The starting design is a 90-residue minibinder that lays three helices against an ArsR family transcriptional regulator from the TACK group.

Target sequence: MSELYARIMANDVQKEIIKNLKEGEKTTSQLTEAINKLTPTGIPPLTVYLQAWFLEQKGLISSTGEGIERTYRLTDKWKELEAQAQKS

Starting binder: SSSSKSKELREALKEFREKLRQLVRAAKSGDPEAFDKAAKDLKKLVKKIVELAIELGLEDEAEFILEAIMDEVLDEEDEDEEEERRRRHR

In silico complex, binder last:
Amino acid sequence: MSELYARIMANDVQKEIIKNLKEGEKTTSQLTEAINKLTPTGIPPLTVYLQAWFLEQKGLISSTGEGIERTYRLTDKWKELEAQAQKS
Amino acid sequence: SSSSKSKELREALKEFREKLRQLVRAAKSGDPEAFDKAAKDLKKLVKKIVELAIELGLEDEAEFILEAIMDEVLDEEDEDEEEERRRRHR
């Protein structure tokens, strides 16, 4: 689904979540810190939590934990989506 | 019947705004059980919104609207926090 891949990569926060999770599992705080190094204003951890949840709803990442501080990881569905999108 | 489902979708999107505000308040309380309950309620509502949107052929539009509402609510909370900080200092 190349349209889904394109939508994710056009969403700055979702794109950065994915990029960081390619390096391994990350927490909400770790993702927020990494994203905030890229912008002078930064974003709140709740934004990261909600954007990550939209990715999780689509099966592209998964998470464990309680409250806002969750640990996230990429799924096989994301790997298949990215591989298919890069062939075009 | 599609008119009725369209009304349901619009009402659910209005409820999403309110439930999102509740999640923000729960996050500020520092109580992880309150946060998880508010998050569970919000997630159930979003699943309902997605199901209605799929039935109406509007899944992409609904996602766009959800992200717009999320941006709006989170921007409002940033502004409210700045005002409260200023008030606490005077």

The structures and binding changes described here are computed predictions, not experimental observations.

On the binder's first helix, Leu20 touches target Leu50, while Leu23 and Val24 meet target Leu46. The second helix sets Phe35 among target Leu46, Tyr49, Gly67 and Ile68, and rests Lys43 and Val46 on target Trp53. The third brings Leu66, Met70 and Leu74 to the same largely hydrophobic face, and its Asp60 and Glu63 form salt bridges with target Arg7. Every replacement is made in the binder, on the running best, which at first is this design.

Round 1 combines F35Y, D36L and L66I, and is predicted to impair binding greatly. Tyrosine adds a hydroxyl to the ring beside the target's loop, leucine cannot make Asp36's hydrogen bond to the backbone of target Gly67, and isoleucine alters the shape facing target Phe54. The variant has no reliable placement, so its new contacts are unknown.

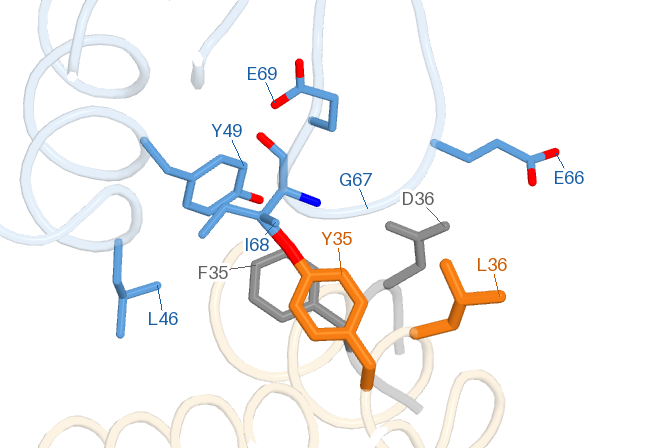
F35Y and D36L near target Leu46, Tyr49, Gly67 and Ile68, with old side chains gray, new ones orange and target residues blue. Dashes in these pictures mark polar contacts in a single prediction; the description keeps to bonds found in a majority of the models.

In round 2, L20D, K43L and M70H are predicted to impair binding severely. Binder Leu20 and Met70 both cover target Leu50, and Lys43 hydrogen-bonds to target Tyr49. No trustworthy complex emerges, but a charge and a polar ring are plausibly poor partners for a leucine.

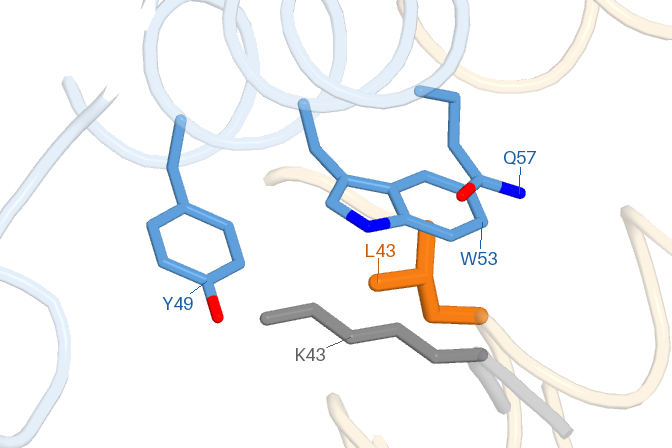
K43L laid onto the earlier pose, beside target Tyr49, Trp53 and Gln57.

Round 3 pairs D41Q with M70L, and the prediction is much impaired binding. Binder Asp41 has no stable target contact, whereas Met70 spans target Leu50, Gln51 and Phe54. Leucine is similarly hydrophobic but shorter and branched. With the docking uncertain, neither replacement can be singled out.

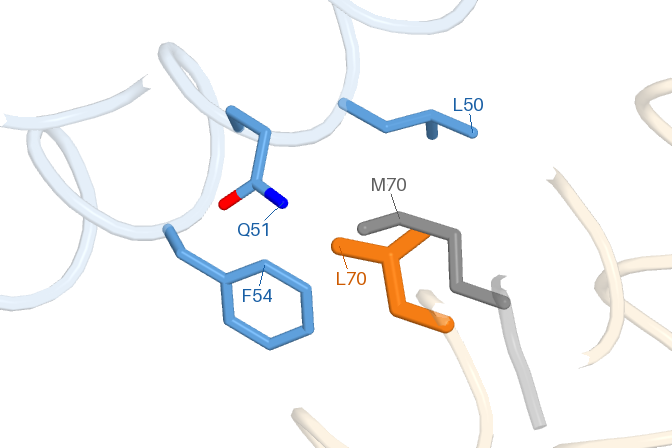
M70L with target Leu50, Gln51 and Phe54.

F35E, D36R and L42V, in round 4, are predicted to impair binding sharply. Glutamate puts a charge where a ring lies against target Leu46 and Ile68, arginine reverses the charge beside target Gly67, and valine shortens a residue that grazes target Leu50. Lost aromatic packing is a likely cost, though the new arrangement is unresolved.

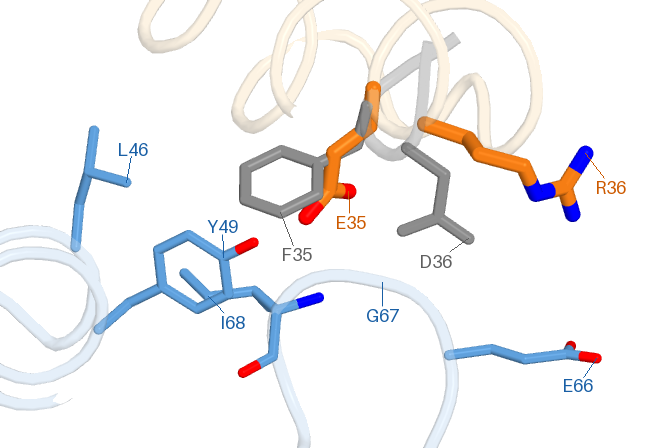
F35E and D36R overlaid on the earlier pose, near target Leu46, Tyr49 and Gly67.

Round 5 tries K43D and E67Q, leaving predicted binding about unchanged. Binder position 43 trades its contacts with target Tyr49 and Trp53 for a hydrogen bond to target Gln57. Binder position 67 moves its hydrogen bond from target Asn11 to Gln51 and gains packing against target Phe54. Gains and losses may cancel, and the starting design stays the running best.

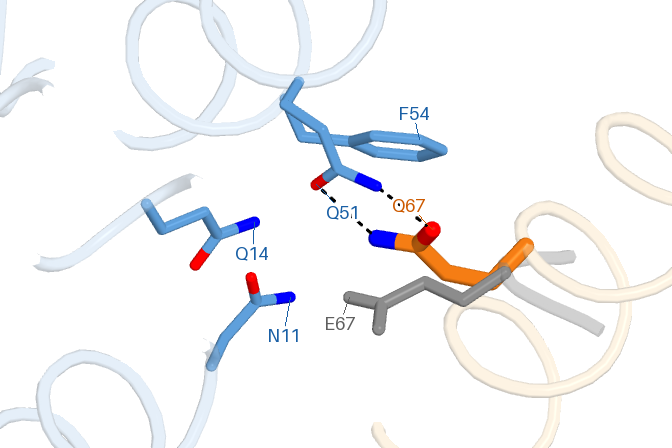
E67Q among target Asn11, Gln14, Gln51 and Phe54.

With L23M, D60N and E67K, round 6 is predicted to impair binding heavily. Binder Leu23 originally touches target Leu46, Asp60 pairs with target Arg7, and Glu67 bonds to target Asn11. The variant cannot be placed with confidence, but removing two acids may make the third helix less suited to the target's nearby positive charges.

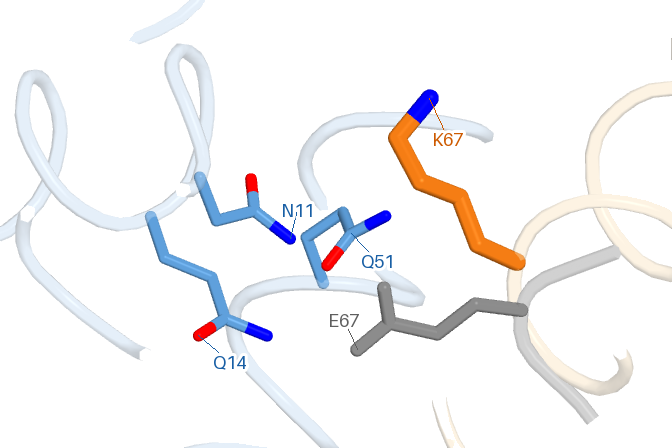
E67K beside target Asn11, Gln14 and Gln51.

Round 7 brings A39L and E67S, and a large predicted impairment. Binder Ala39 just brushes target Tyr49, so leucine may demand an adjustment there, while serine may be too short to reach target Asn11. Both ideas are inferences without a dependable new structure.

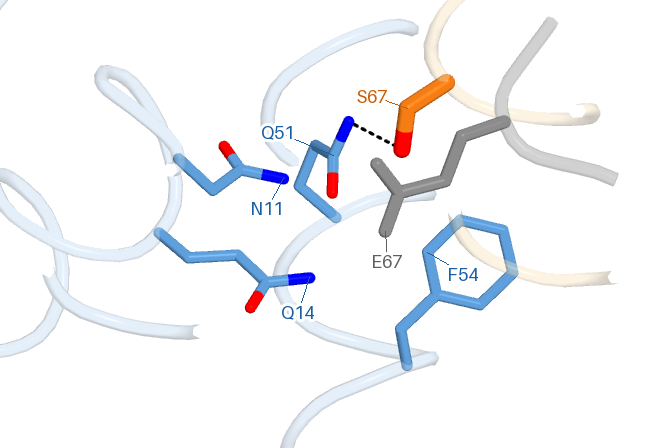
E67S near target Asn11, Gln51 and Phe54.

K43V and M70L are predicted to impair binding in round 8. Valine cannot supply lysine's hydrogen bond to target Tyr49, and leucine reshapes the side chain over target Leu50 and Phe54. How this variant sits is unclear, leaving the cause open.

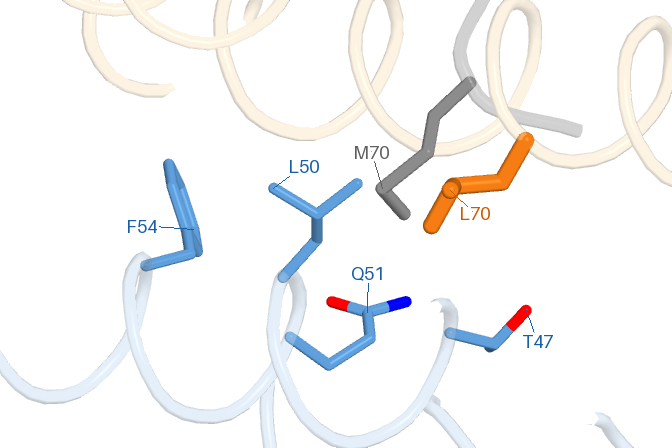
M70L facing target Thr47, Leu50, Gln51 and Phe54.

Round 9 introduces M70H and L74H, which are predicted to impair binding greatly. The original third-helix residues together cover target Leu46, Thr47, Leu50, Gln51 and Phe54. Two polar rings probably match this mostly oily strip poorly, although their own contacts cannot be assigned.

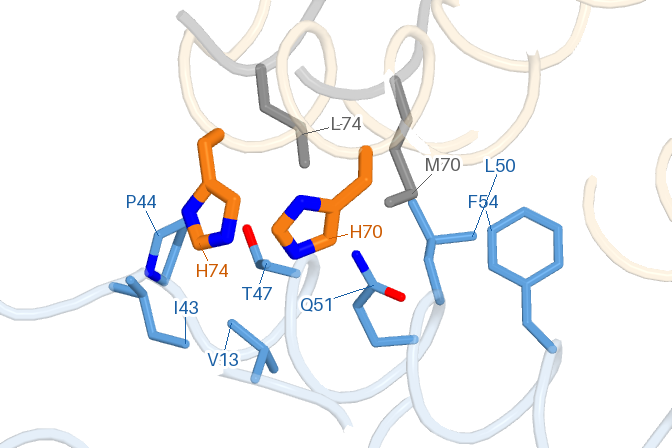
M70H and L74H on the earlier pose, with target Thr47, Leu50 and Phe54.

In round 10, V50I and D78E are predicted to improve binding. Each adds one carbon while keeping the side chain's character, on the second and third helices respectively. Neither position touches the target consistently before or after, so the contacts do not explain the gain. Both replacements enter the running best.

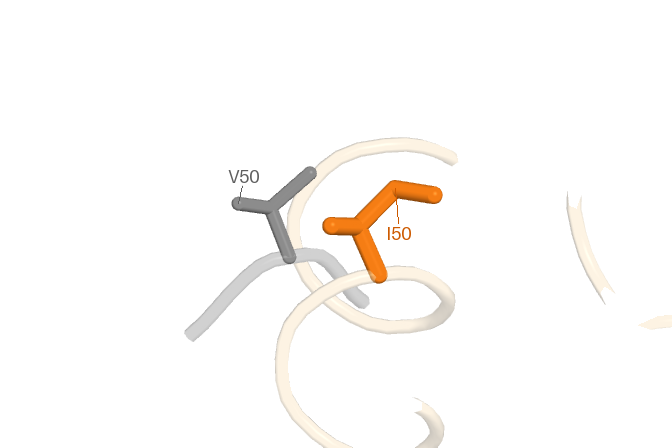
V50I, with no target residue close enough to draw.

Round 11 makes R21I, A39M and K43D, and predicted binding is strongly impaired. Binder position 21 stays off the interface, Met39 extends from target Tyr49 to Trp53, and Asp43 hydrogen-bonds to target Trp53 and Gln57 instead of Tyr49. The binder shifts, however, and its Phe35 and Asp36 lose hold of target Gly67. The new contacts apparently fail to repay those lost.

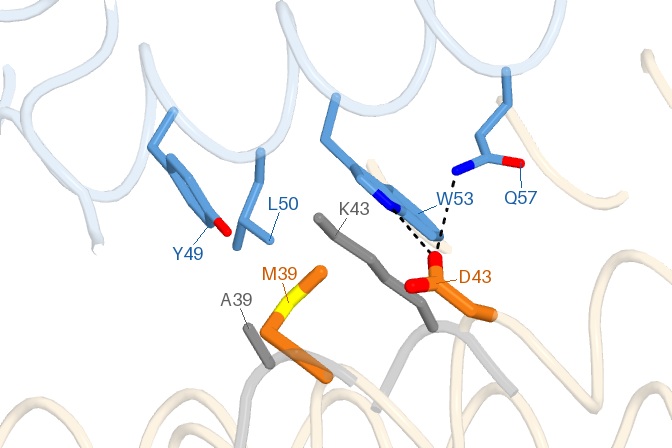
K43D and A39M with target Tyr49, Trp53 and Gln57.

For P32T and D36E in round 12, the prediction is severely impaired binding. Threonine gives up proline's faint touch on target Gly67, while glutamate keeps the hydrogen bond to that backbone. Binder Leu23 and Phe35 both leave target Leu46, and Lys43 loses its bond to target Tyr49. Preserving one hydrogen bond seems insufficient when the surrounding contacts loosen.

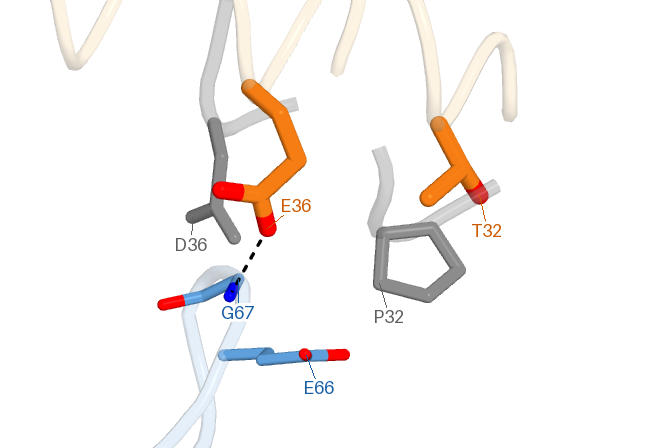
D36E and P32T beside target Glu66 and Gly67.

Round 13 joins P32T to A39I and is predicted to impair binding. Threonine again misses target Gly67, and isoleucine meets target Tyr49 as alanine does. The binder moves, gaining contacts on target Leu50, Trp53 and Phe54 but shedding packing on Leu46 and the bond to Gly67, which may matter more.

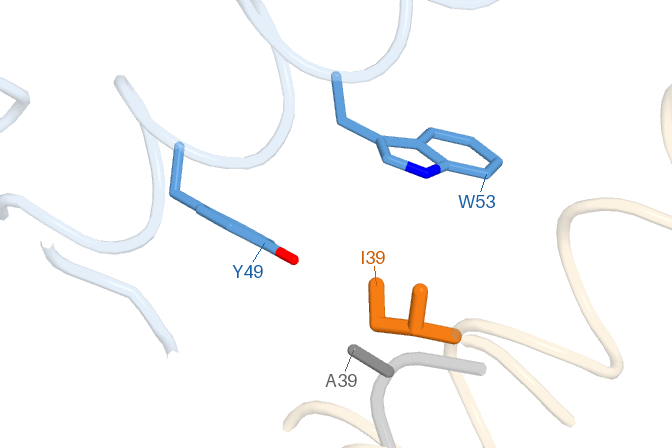
A39I next to target Tyr49 and Trp53.

F35W and A39M, in round 14, are predicted to impair binding by a wide margin. Both enlarge binder side chains that already lie against target Tyr49, one helical turn apart. Crowding is a reasonable guess, but no convincing placement is available to check it.

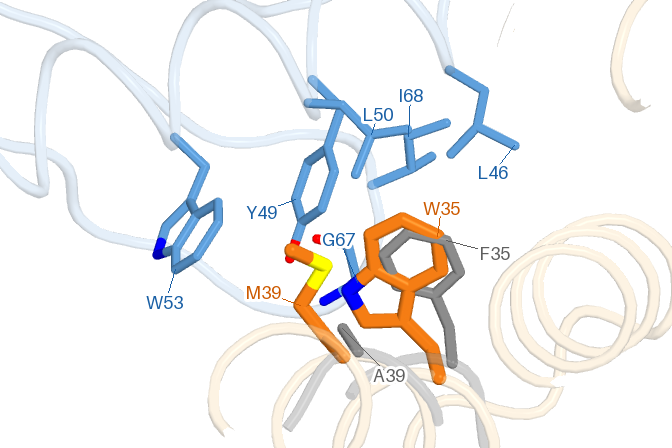
F35W and A39M superimposed on the earlier pose, near target Tyr49, Trp53 and Ile68.

Round 15 combines D36E with M70L and is predicted to impair binding. Binder Glu36 retains the bond to target Gly67. Leu70 keeps methionine's contact with target Leu50 but not Phe54, and binder Lys43 stops leaning on target Tyr49. Thinner coverage of these aromatic rings could account for the decline.

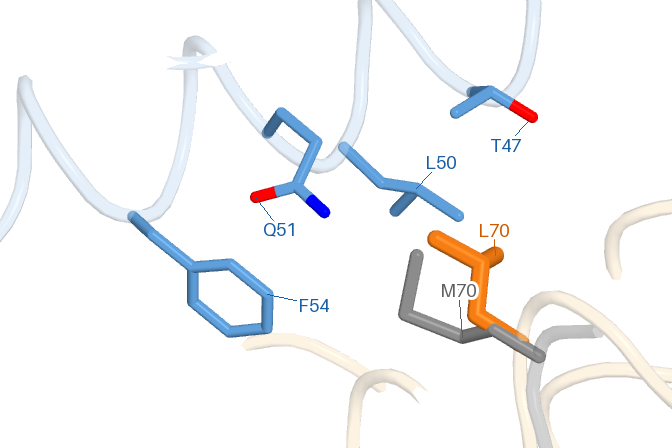
M70L alongside target Leu50 and Phe54.

In round 16, K43F and K47V are predicted to improve binding. Binder Phe43 forgoes lysine's hydrogen bond but lies against target Tyr49, Trp53 and now Leu50. Val47 drops lysine's glancing contacts with target Trp53 and Gln57, and binder Glu67 gains a bond to target Gln51. Nonpolar side chains plausibly suit this aromatic patch better than two lysines, and both are carried forward.

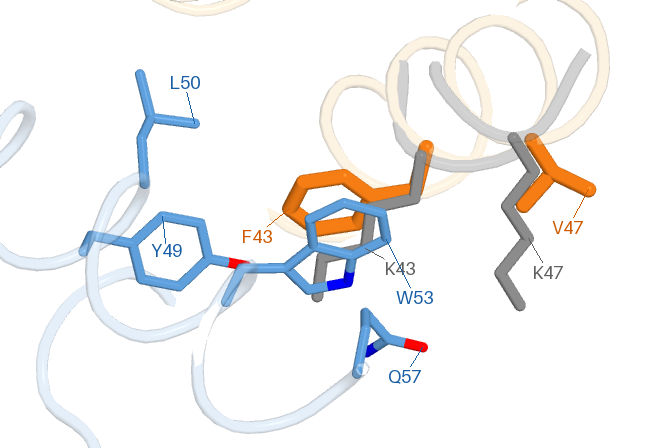
K43F and K47V with target Tyr49, Leu50, Trp53 and Gln57.

Round 17 tests F64I, L66A and E67Q, with greatly impaired binding predicted. Binder Glu67 bonds to target Asn11 and Gln51, while Phe64 and Leu66 have no persistent target contact at this stage. The new docking is uncertain. Since E67Q is tolerated in round 5, shrinking the two hydrophobic residues may be the trouble, perhaps by unsettling the binder's fold.

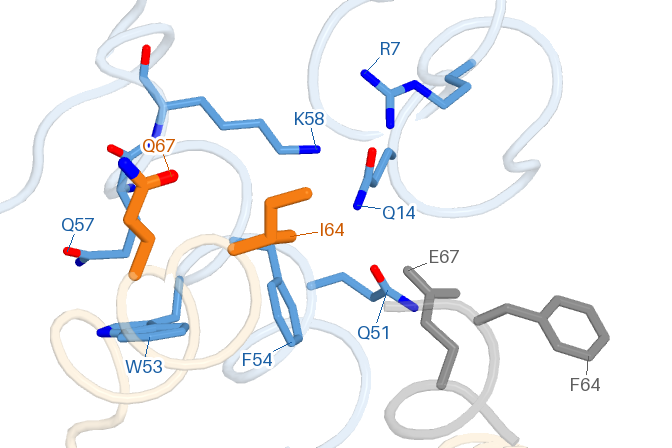
E67Q and F64I laid onto the earlier pose, near target Gln51, Trp53 and Phe54.

V46A, E67Q and E77Y are predicted to improve binding in round 18. Binder Ala46 keeps target Trp53 but releases Phe54, which binder Leu66 and Gln67 now cover. Gln67 holds the bond to target Gln51 and loses that to Asn11, while Tyr77 finds no regular partner. Binder Glu63 switches its salt bridge from target Arg7 to Lys58. Repacking around target Phe54 may help, and all three replacements join the running best.

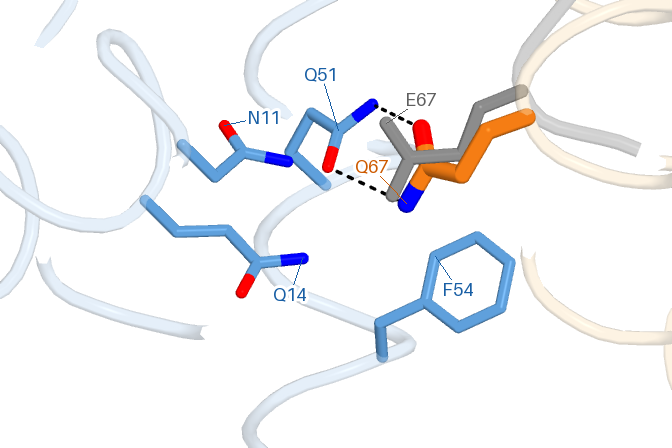
E67Q with target Asn11, Gln14, Gln51 and Phe54.

Round 19 pairs A27V with M70L, and predicted binding improves. On the first helix, Val27 reaches target Leu46, which alanine does not. Leu70 keeps target Phe54 and leaves Leu50, the reverse of round 15. Binder Phe35 loses target Leu46, Asp36 its bond to target Gly67, and Gln67 its packing on target Phe54. The valine contact may outweigh these losses, or the changed surroundings may accommodate leucine better. Both replacements are kept.

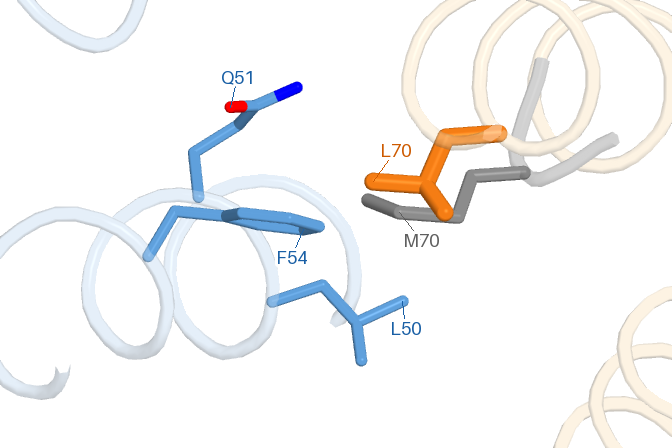
M70L near target Leu50, Gln51 and Phe54.

This design is the best overall, with a confidently modelled interface and predicted binding far better than at the start. It carries A27V, K43F, V46A, K47V, V50I, E67Q, M70L, E77Y and D78E.

Final binder: SSSSKSKELREALKEFREKLRQLVRAVKSGDPEAFDKAAKDLFKLAVKIIELAIELGLEDEAEFILQAILDEVLDEYEEDEEEERRRRHR

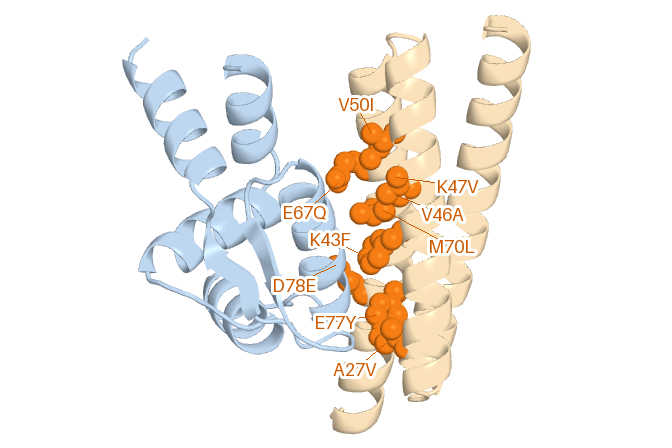
The final complex, with the target pale blue, the binder pale orange and side chains that differ from the start as orange spheres.

The predictions favor broad nonpolar coverage of the target helix bearing Leu46, Tyr49, Leu50, Trp53 and Phe54. Binder Phe35 supplies a ring for target Tyr49 and the Gly67–Ile68 loop, and Phe43 another for target Tyr49, Leu50 and Trp53. Aliphatic binder residues fill in around them: Leu23, Val27 and Leu74 on target Leu46; Ala46, Val47 and Ile50 on target Trp53; and Leu66 and Leu70 on target Phe54. In the final model, binder Tyr77 and Glu78 also reach target Pro44. At the polar edge, the favored design has acids at binder positions 60 and 63 for target Arg7 and Lys58, and glutamine at 67 for target Gln51.

Because the replacements come in groups, single-position rules are tentative, as the mixed outcomes with M70L show. Still, the predictions favor keeping binder Phe35 and Asp36, and avoiding bulk at position 39, histidine at 70 and 74, and the loss of the acid facing target Arg7.